Q: The target is PTS Gat IIA from Lactobacillus: MKNRILVSEAKNETLNSYQDAIKVTGQQFINEKMILPQYVDACIDREKEYPTGLELKNDMGIAIPHGNQKFVKESGISFLRLSQPVNFGLMSDATKQVSCKFVFNLALFEGEQQLNMLRQLMGLFRDEKFIDFISKSDLNSIQKFLTQKLVF
The starting minibinder is: MSIIEKEIKKAAKKGDLEEAIDLFLKYMDEFLKKIKENDEDSEEIYEEADKDFKSFIKLYIEYKKNQ

In silico complex, binder last:
Amino acid sequence: MKNRILVSEAKNETLNSYQDAIKVTGQQFINEKMILPQYVDACIDREKEYPTGLELKNDMGIAIPHGNQKFVKESGISFLRLSQPVNFGLMSDATKQVSCKFVFNLALFEGEQQLNMLRQLMGLFRDEKFIDFISKSDLNSIQKFLTQKLVF
Amino acid sequence: MSIIEKEIKKAAKKGDLEEAIDLFLKYMDEFLKKIKENDEDSEEIYEEADKDFKSFIKLYIEYKKNQ
Repeated sequence: MKNRILVSEAKNETLNSYQDAIKVTGQQFINEKMILPQYVDACIDREKEYPTGLELKNDMGIAIPHGNQKFVKESGISFLRLSQPVNFGLMSDATKQVSCKFVFNLALFEGEQQLNMLRQLMGLFRDEKFIDFISKSDLNSIQKFLTQKLVF
Repeated sequence: MSIIEKEIKKAAKKGDLEEAIDLFLKYMDEFLKKIKENDEDSEEIYEEADKDFKSFIKLYIEYKKNQ
């Protein structure tokens, strides 16, 4: 069974844009053959029109870009931690931006799965202990935690 | 009831997945803002929001079966 949680980090590199962050997270899906070639561009096009940046407590930003389900072959989440944050449009007001340190690219095949995953992520994002955990922990620990905690 | 909550219920009745996802995301943003502003009530606010999301998901599934 393929790993549904993929993890990456931009530790010593600066990504220049939210498009770069979507490409990095999308490449993880490509490496695992979980998406069709059109997913990444569709995800970027959607983010431009309907941005997914969320502002949490303590001015922490998270983005949850997602592409069209028709380009998804196998459901998964591609997590990216950034040492230098990248601006995403703010979900509630696309004319504003939020500085995002974390990106959760959601490639979800089934509609009920997408809605239920968003509900689960709501529970994690409100929890300051979770945010502290993904800020400080190694990628393998984060992958194991998300794999055990999230139900697809 | 907020405008977003009313729209979520409307989208669920229509069975339009992409509209439902967009509204879920708007509601999640509203919920996270409410948590930021009401830290001492955060667990109660989360429990209410979680219940509402569960209800929305059930409605969406029911309407999709009818299409």
How does it sit?

A: Binder helices 2 and 3 cover a nonpolar patch around target L115, L118 and M122, with salt bridges at its edges. All structures and binding effects here are computed, not measured.

Q: The first candidate has E43->W and D50->F, replacing binder acids paired with target R126 and R119. What happens?

A: It is predicted to weaken binding, with no reliable pose, so the start remains the baseline. Losing both charge pairs is the likely cost.

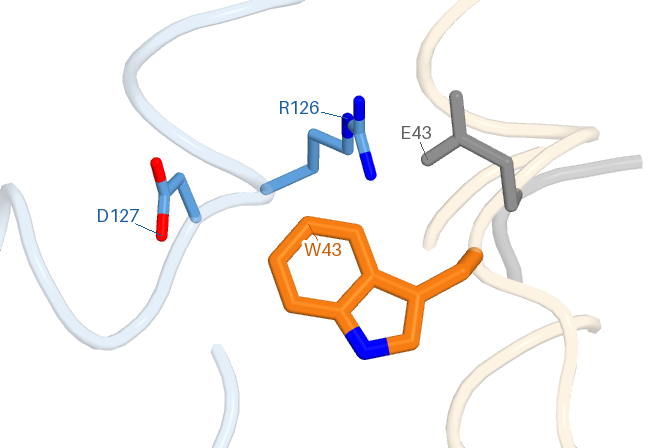
E43->W overlaid on the earlier pose near target R126 and D127, with old side chains gray, new ones orange and target residues blue. Here and below, any dashes link polar atoms that lie close in one sampled model; a bond that most other predictions lack is treated as absent in the text.

Q: What about K36->F? The lysine pairs with target E55 and touches L56 and K57.

A: It comes out far ahead in the prediction and becomes the baseline. F36 gives up the salt bridge, keeps target L56 and K57, and reaches R126. The ring probably suits their hydrocarbon portions, and removes a positive charge beside K57.

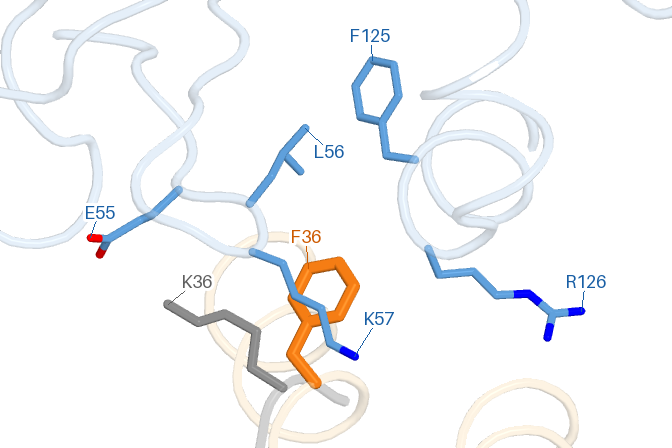
K36->F with target E55, L56, K57 and R126.

Q: And I61->V, where the isoleucine rests against target E112?

A: Predicted binding is essentially unchanged, so I61 stays. Valine still reaches E112, suggesting the extra carbon matters little.

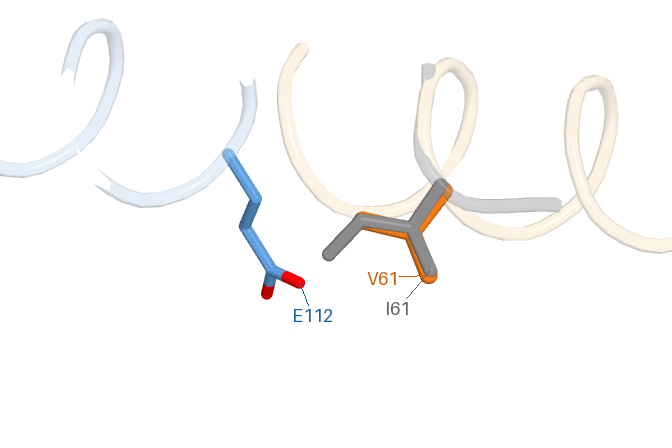
I61->V with target E112.

Q: How do F31->W and I57->H fare? F31 touches target M122 and R126, while I57 touches L115, N116 and R119.

A: The pair is computed to be strongly unfavorable, without a dependable pose. Tryptophan may crowd its site, or histidine may be too polar beside target L115.

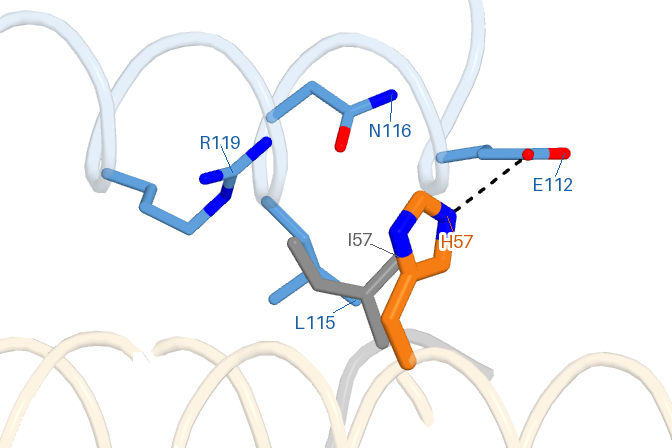
I57->H with target L115, N116 and R119.

Q: What of D22->I with F53->M? D22 pairs with target R46, and F53 lies against R119 and M122.

A: This is predicted to strengthen binding and becomes the baseline. I22 trades the salt bridge for contact with target Y50, while M53 keeps the ring's partners. Binder A20 and M28 gain target L115 and I64, respectively. Better nonpolar fit may explain it, though neither substitution is isolated.

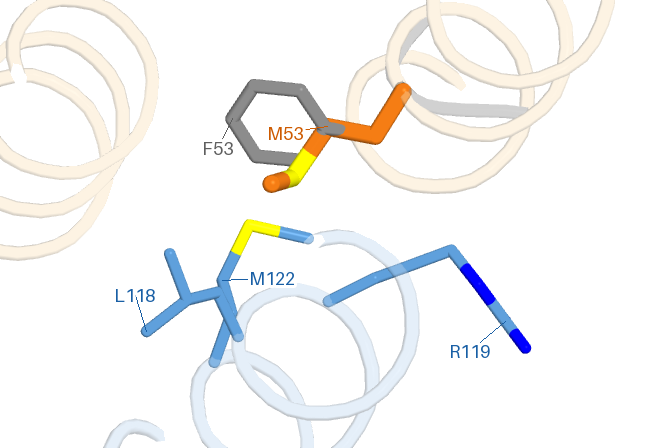
F53->M with target L118, R119 and M122.

Q: L25 nestles among target I64, M91 and L118. What does L25->D do?

A: It falls far behind in the prediction, and no trustworthy pose emerges. Burying a charge among nonpolar side chains probably costs too much lost hydration.

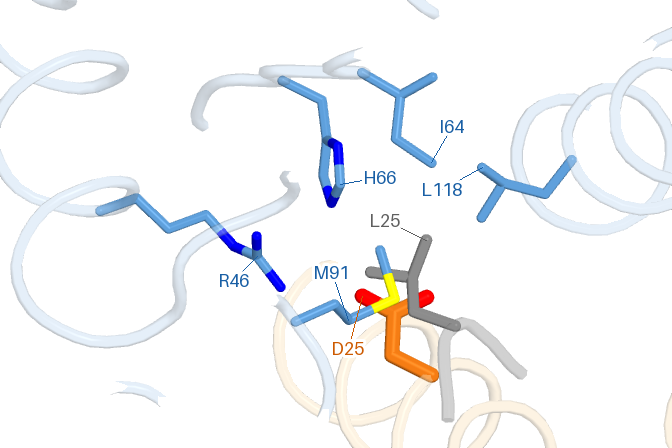
L25->D with target I64, M91 and L118.

Q: Suppose I22->D, F36->K and M53->F restore the starting residues, alongside S42->D. The outgoing residues touch target Y50, L56 and K57, and R119 and M122, respectively, while S42 grazes R126.

A: That is predicted to weaken binding greatly. The original salt bridges return, and D42 pairs with target K57 and R126, but binder A20 and M28 lose nonpolar contacts. The charge pairs apparently cannot replace the packing given up.

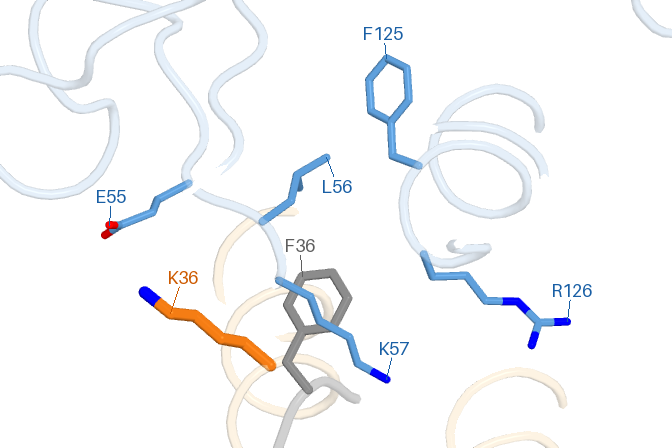
F36->K with target E55, L56 and K57.

Q: And Y46->F, where the tyrosine covers target M122, G123 and R126?

A: The prediction is about level, and the baseline keeps Y46. Phenylalanine holds the same partners, so the hydroxyl seems dispensable.

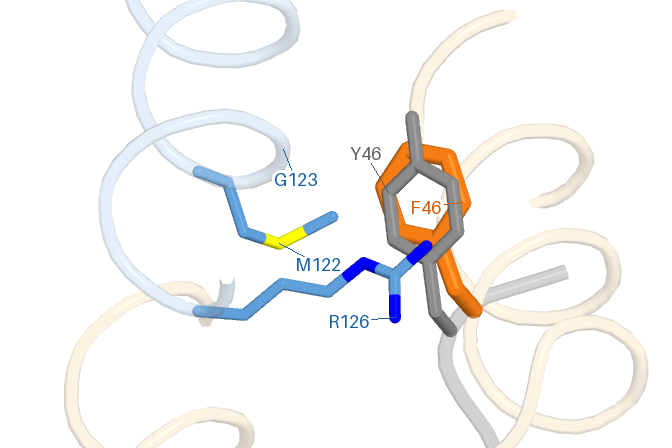
Y46->F with target M122, G123 and R126.

Q: What if L25->D comes with K54->E? L25 sits by target I64, M91 and L118, and K54 lies near the like-charged R119.

A: The combination is computed to be highly unfavorable, with no settled pose. Any relief of repulsion is probably swamped by the buried aspartate.

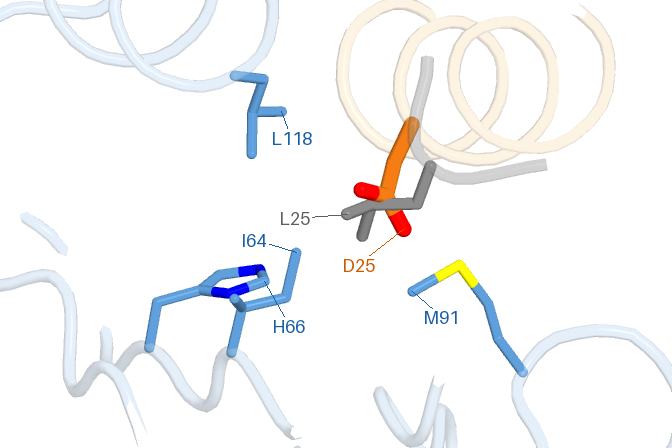
L25->D overlaid on the earlier pose, with target I64, M91 and L118.

Q: Consider E18->R, L25->G, L32->F and E43->P. The glutamates pair with target R46 and R126, L25 fills the site by I64, and L32 touches L54, F125 and R126.

A: They come out far behind in the prediction, lacking a credible pose. Arginine could repel target R46, glycine leave a cavity, and proline disrupt helix 3; their effects cannot be separated.

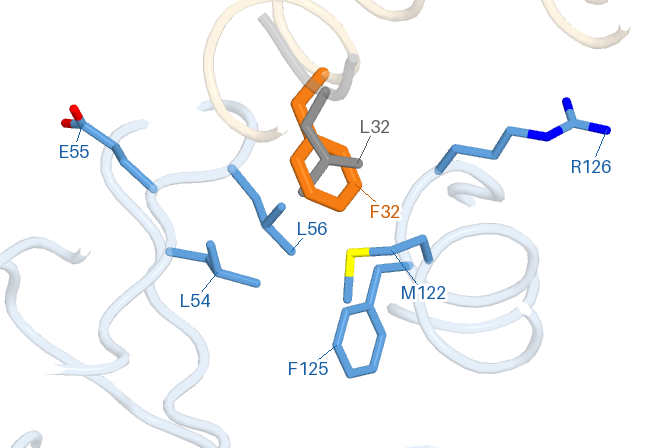
L32->F with target L54, F125 and R126.

Q: How about E18->K and D29->W? E18 pairs with target R46, and D29 touches L54.

A: Together they are predicted to weaken binding sharply, leaving the pose uncertain. Lysine would face a like charge, and tryptophan may not fit.

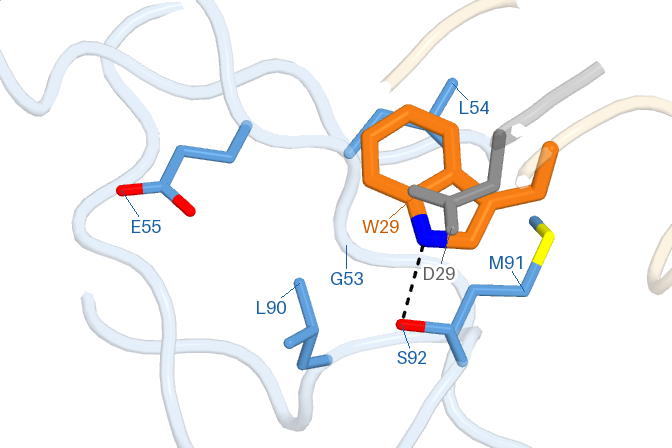
D29->W with target L54, M91 and S92.

Q: Take L17->F, A20->Q, I35->E and E43->A. L17 touches target G111, A20 touches L115, I35 brushes R126, and E43 pairs with it.

A: The set is computed to be very unfavorable and has no convincing pose. Crowding near target G111 and L115, or the lost salt bridge, could be responsible.

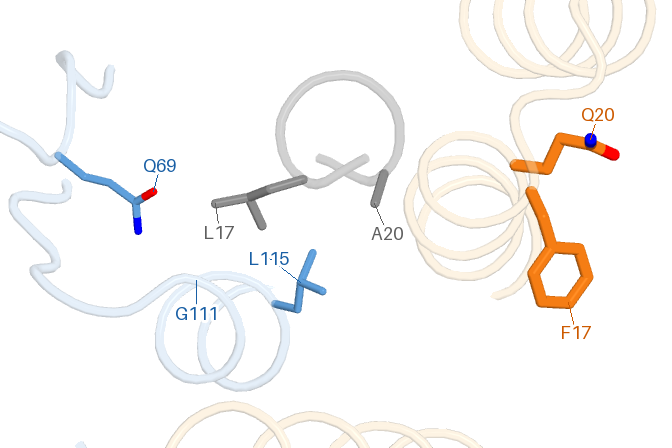
L17->F and A20->Q overlaid on the earlier pose, with target G111 and L115.

Q: What does L32->I do to a residue lying against target L54, F125 and R126?

A: It is predicted to weaken binding substantially. The binder shifts, putting I32 against target I64, M91, L118 and M122, while binder L17, A20 and I21 lose contacts. Branching closer to the backbone may spoil the original fit.

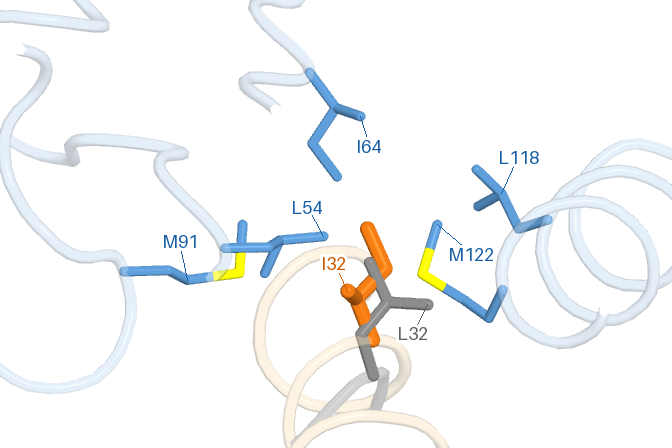
L32->I with the old binder overlaid on the new pose, near target I64, M91, L118 and M122.

Q: And I3->E, K14->E, L25->D and Y46->F? I3 and K14 make no lasting target contact, L25 occupies the site by target I64, and Y46 covers M122, G123 and R126.

A: This candidate lands far behind in the prediction, with no reliable pose. L25->D is the likeliest cause, since it does similarly alone.

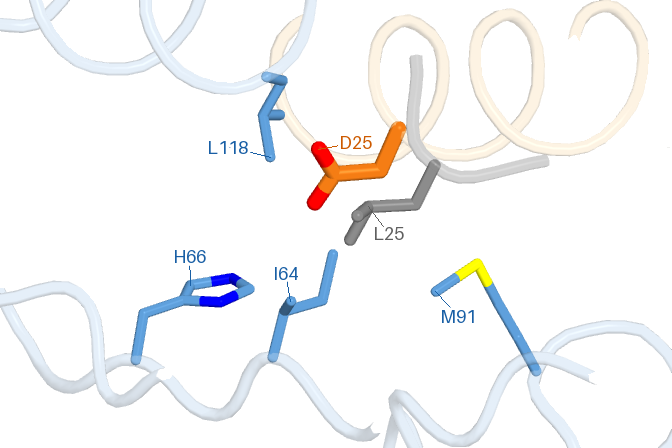
L25->D overlaid on the earlier pose, with target I64, H66, M91 and L118.

Q: What about E18->D, Y46->F, D50->E and Y63->N? The acids pair with target R46 and R119, Y46 covers M122, G123 and R126, and Y63 has no steady partner.

A: The group is computed to be favorable and becomes the baseline. Both salt bridges and the ring's contacts persist. Binder M53 gains target L118, while M28 loses L54 and I64. The altered acid lengths may fit better, but the contacts do not clearly explain the gain.

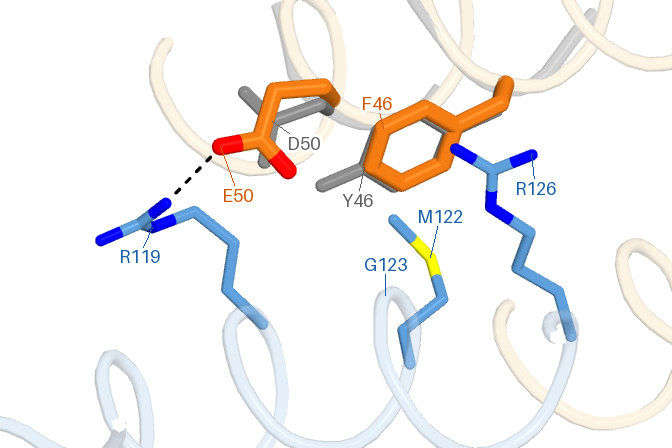
Y46->F and D50->E with target R119, M122, G123 and R126.

Q: How do L25->F, M28->Q, A49->N and I61->K fare? L25 touches target I64, M91 and L118, M28 touches L118 and M122, A49 touches M122, and I61 touches E112.

A: They are predicted to weaken binding considerably. F25 adds target H66 and K61 keeps E112, but Q28 loses L118, N49 loses M122, and binder M53 loses both. Polar amides probably suit this patch poorly, and the larger ring may also interfere.

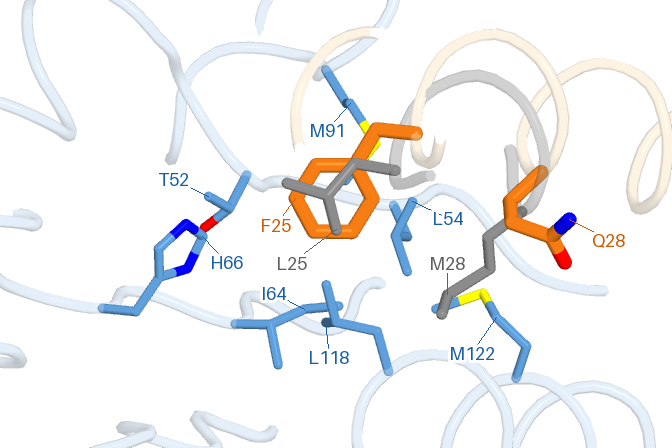
L25->F and M28->Q with target I64, H66, M91, L118 and M122.

Q: And I21->T, L25->H, F31->V and I57->W? I21 touches target H66 and Q114, L25 the site by I64, F31 both M122 and R126, and I57 the stretch from L115 to R119.

A: The prediction puts them far behind, without a dependable pose. Changing size or polarity at so many packed positions probably disrupts the fit.

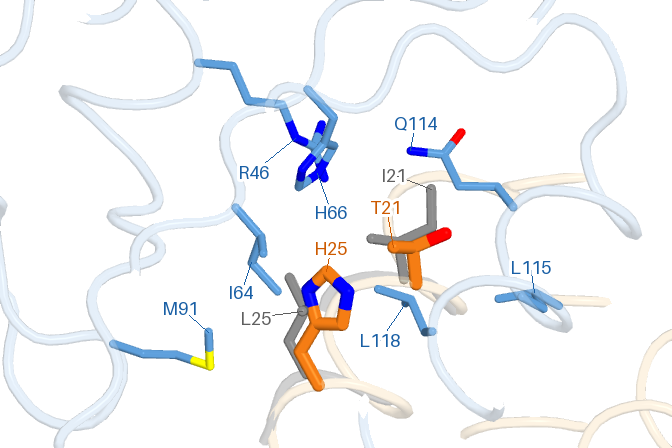
L25->H and I21->T overlaid on the earlier pose, with target I64, H66, M91, Q114 and L118.

Q: Which design is best overall?

A: The one carrying E18->D, D22->I, K36->F, Y46->F, D50->E, F53->M and Y63->N. It has a confident modelled interface and is predicted to bind far more strongly than the start.

Its sequence is: MSIIEKEIKKAAKKGDLDEAIILFLKYMDEFLKKIFENDEDSEEIFEEAEKDMKSFIKLYIENKKNQ

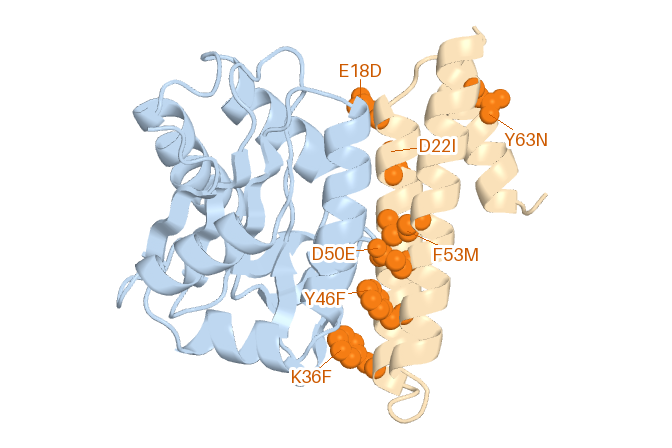
The final complex, with the target pale blue, the binder pale orange, and side chains that differ from the start as orange spheres.

Q: What does this target want from a binder?

A: The predictions favor a nonpolar center: leucine at binder 25 against target I64, M91 and L118, leucine at 32 by F125, and phenylalanine at 36 by L56, K57 and R126. The best design adds isoleucine at 22 and methionine at 53, and retains M28, F31 and I57, though these vary only in combinations. Binder 46 accepts tyrosine or phenylalanine, and 61 isoleucine or valine.

Around that center, the predictions favor keeping acids at binder 18, 43 and 50, facing target R46, R126 and R119, again on evidence from combined substitutions. They argue against burying a charge at 25, using isoleucine at 32, putting polar groups on the nonpolar patch, or giving up good packing just to add salt bridges.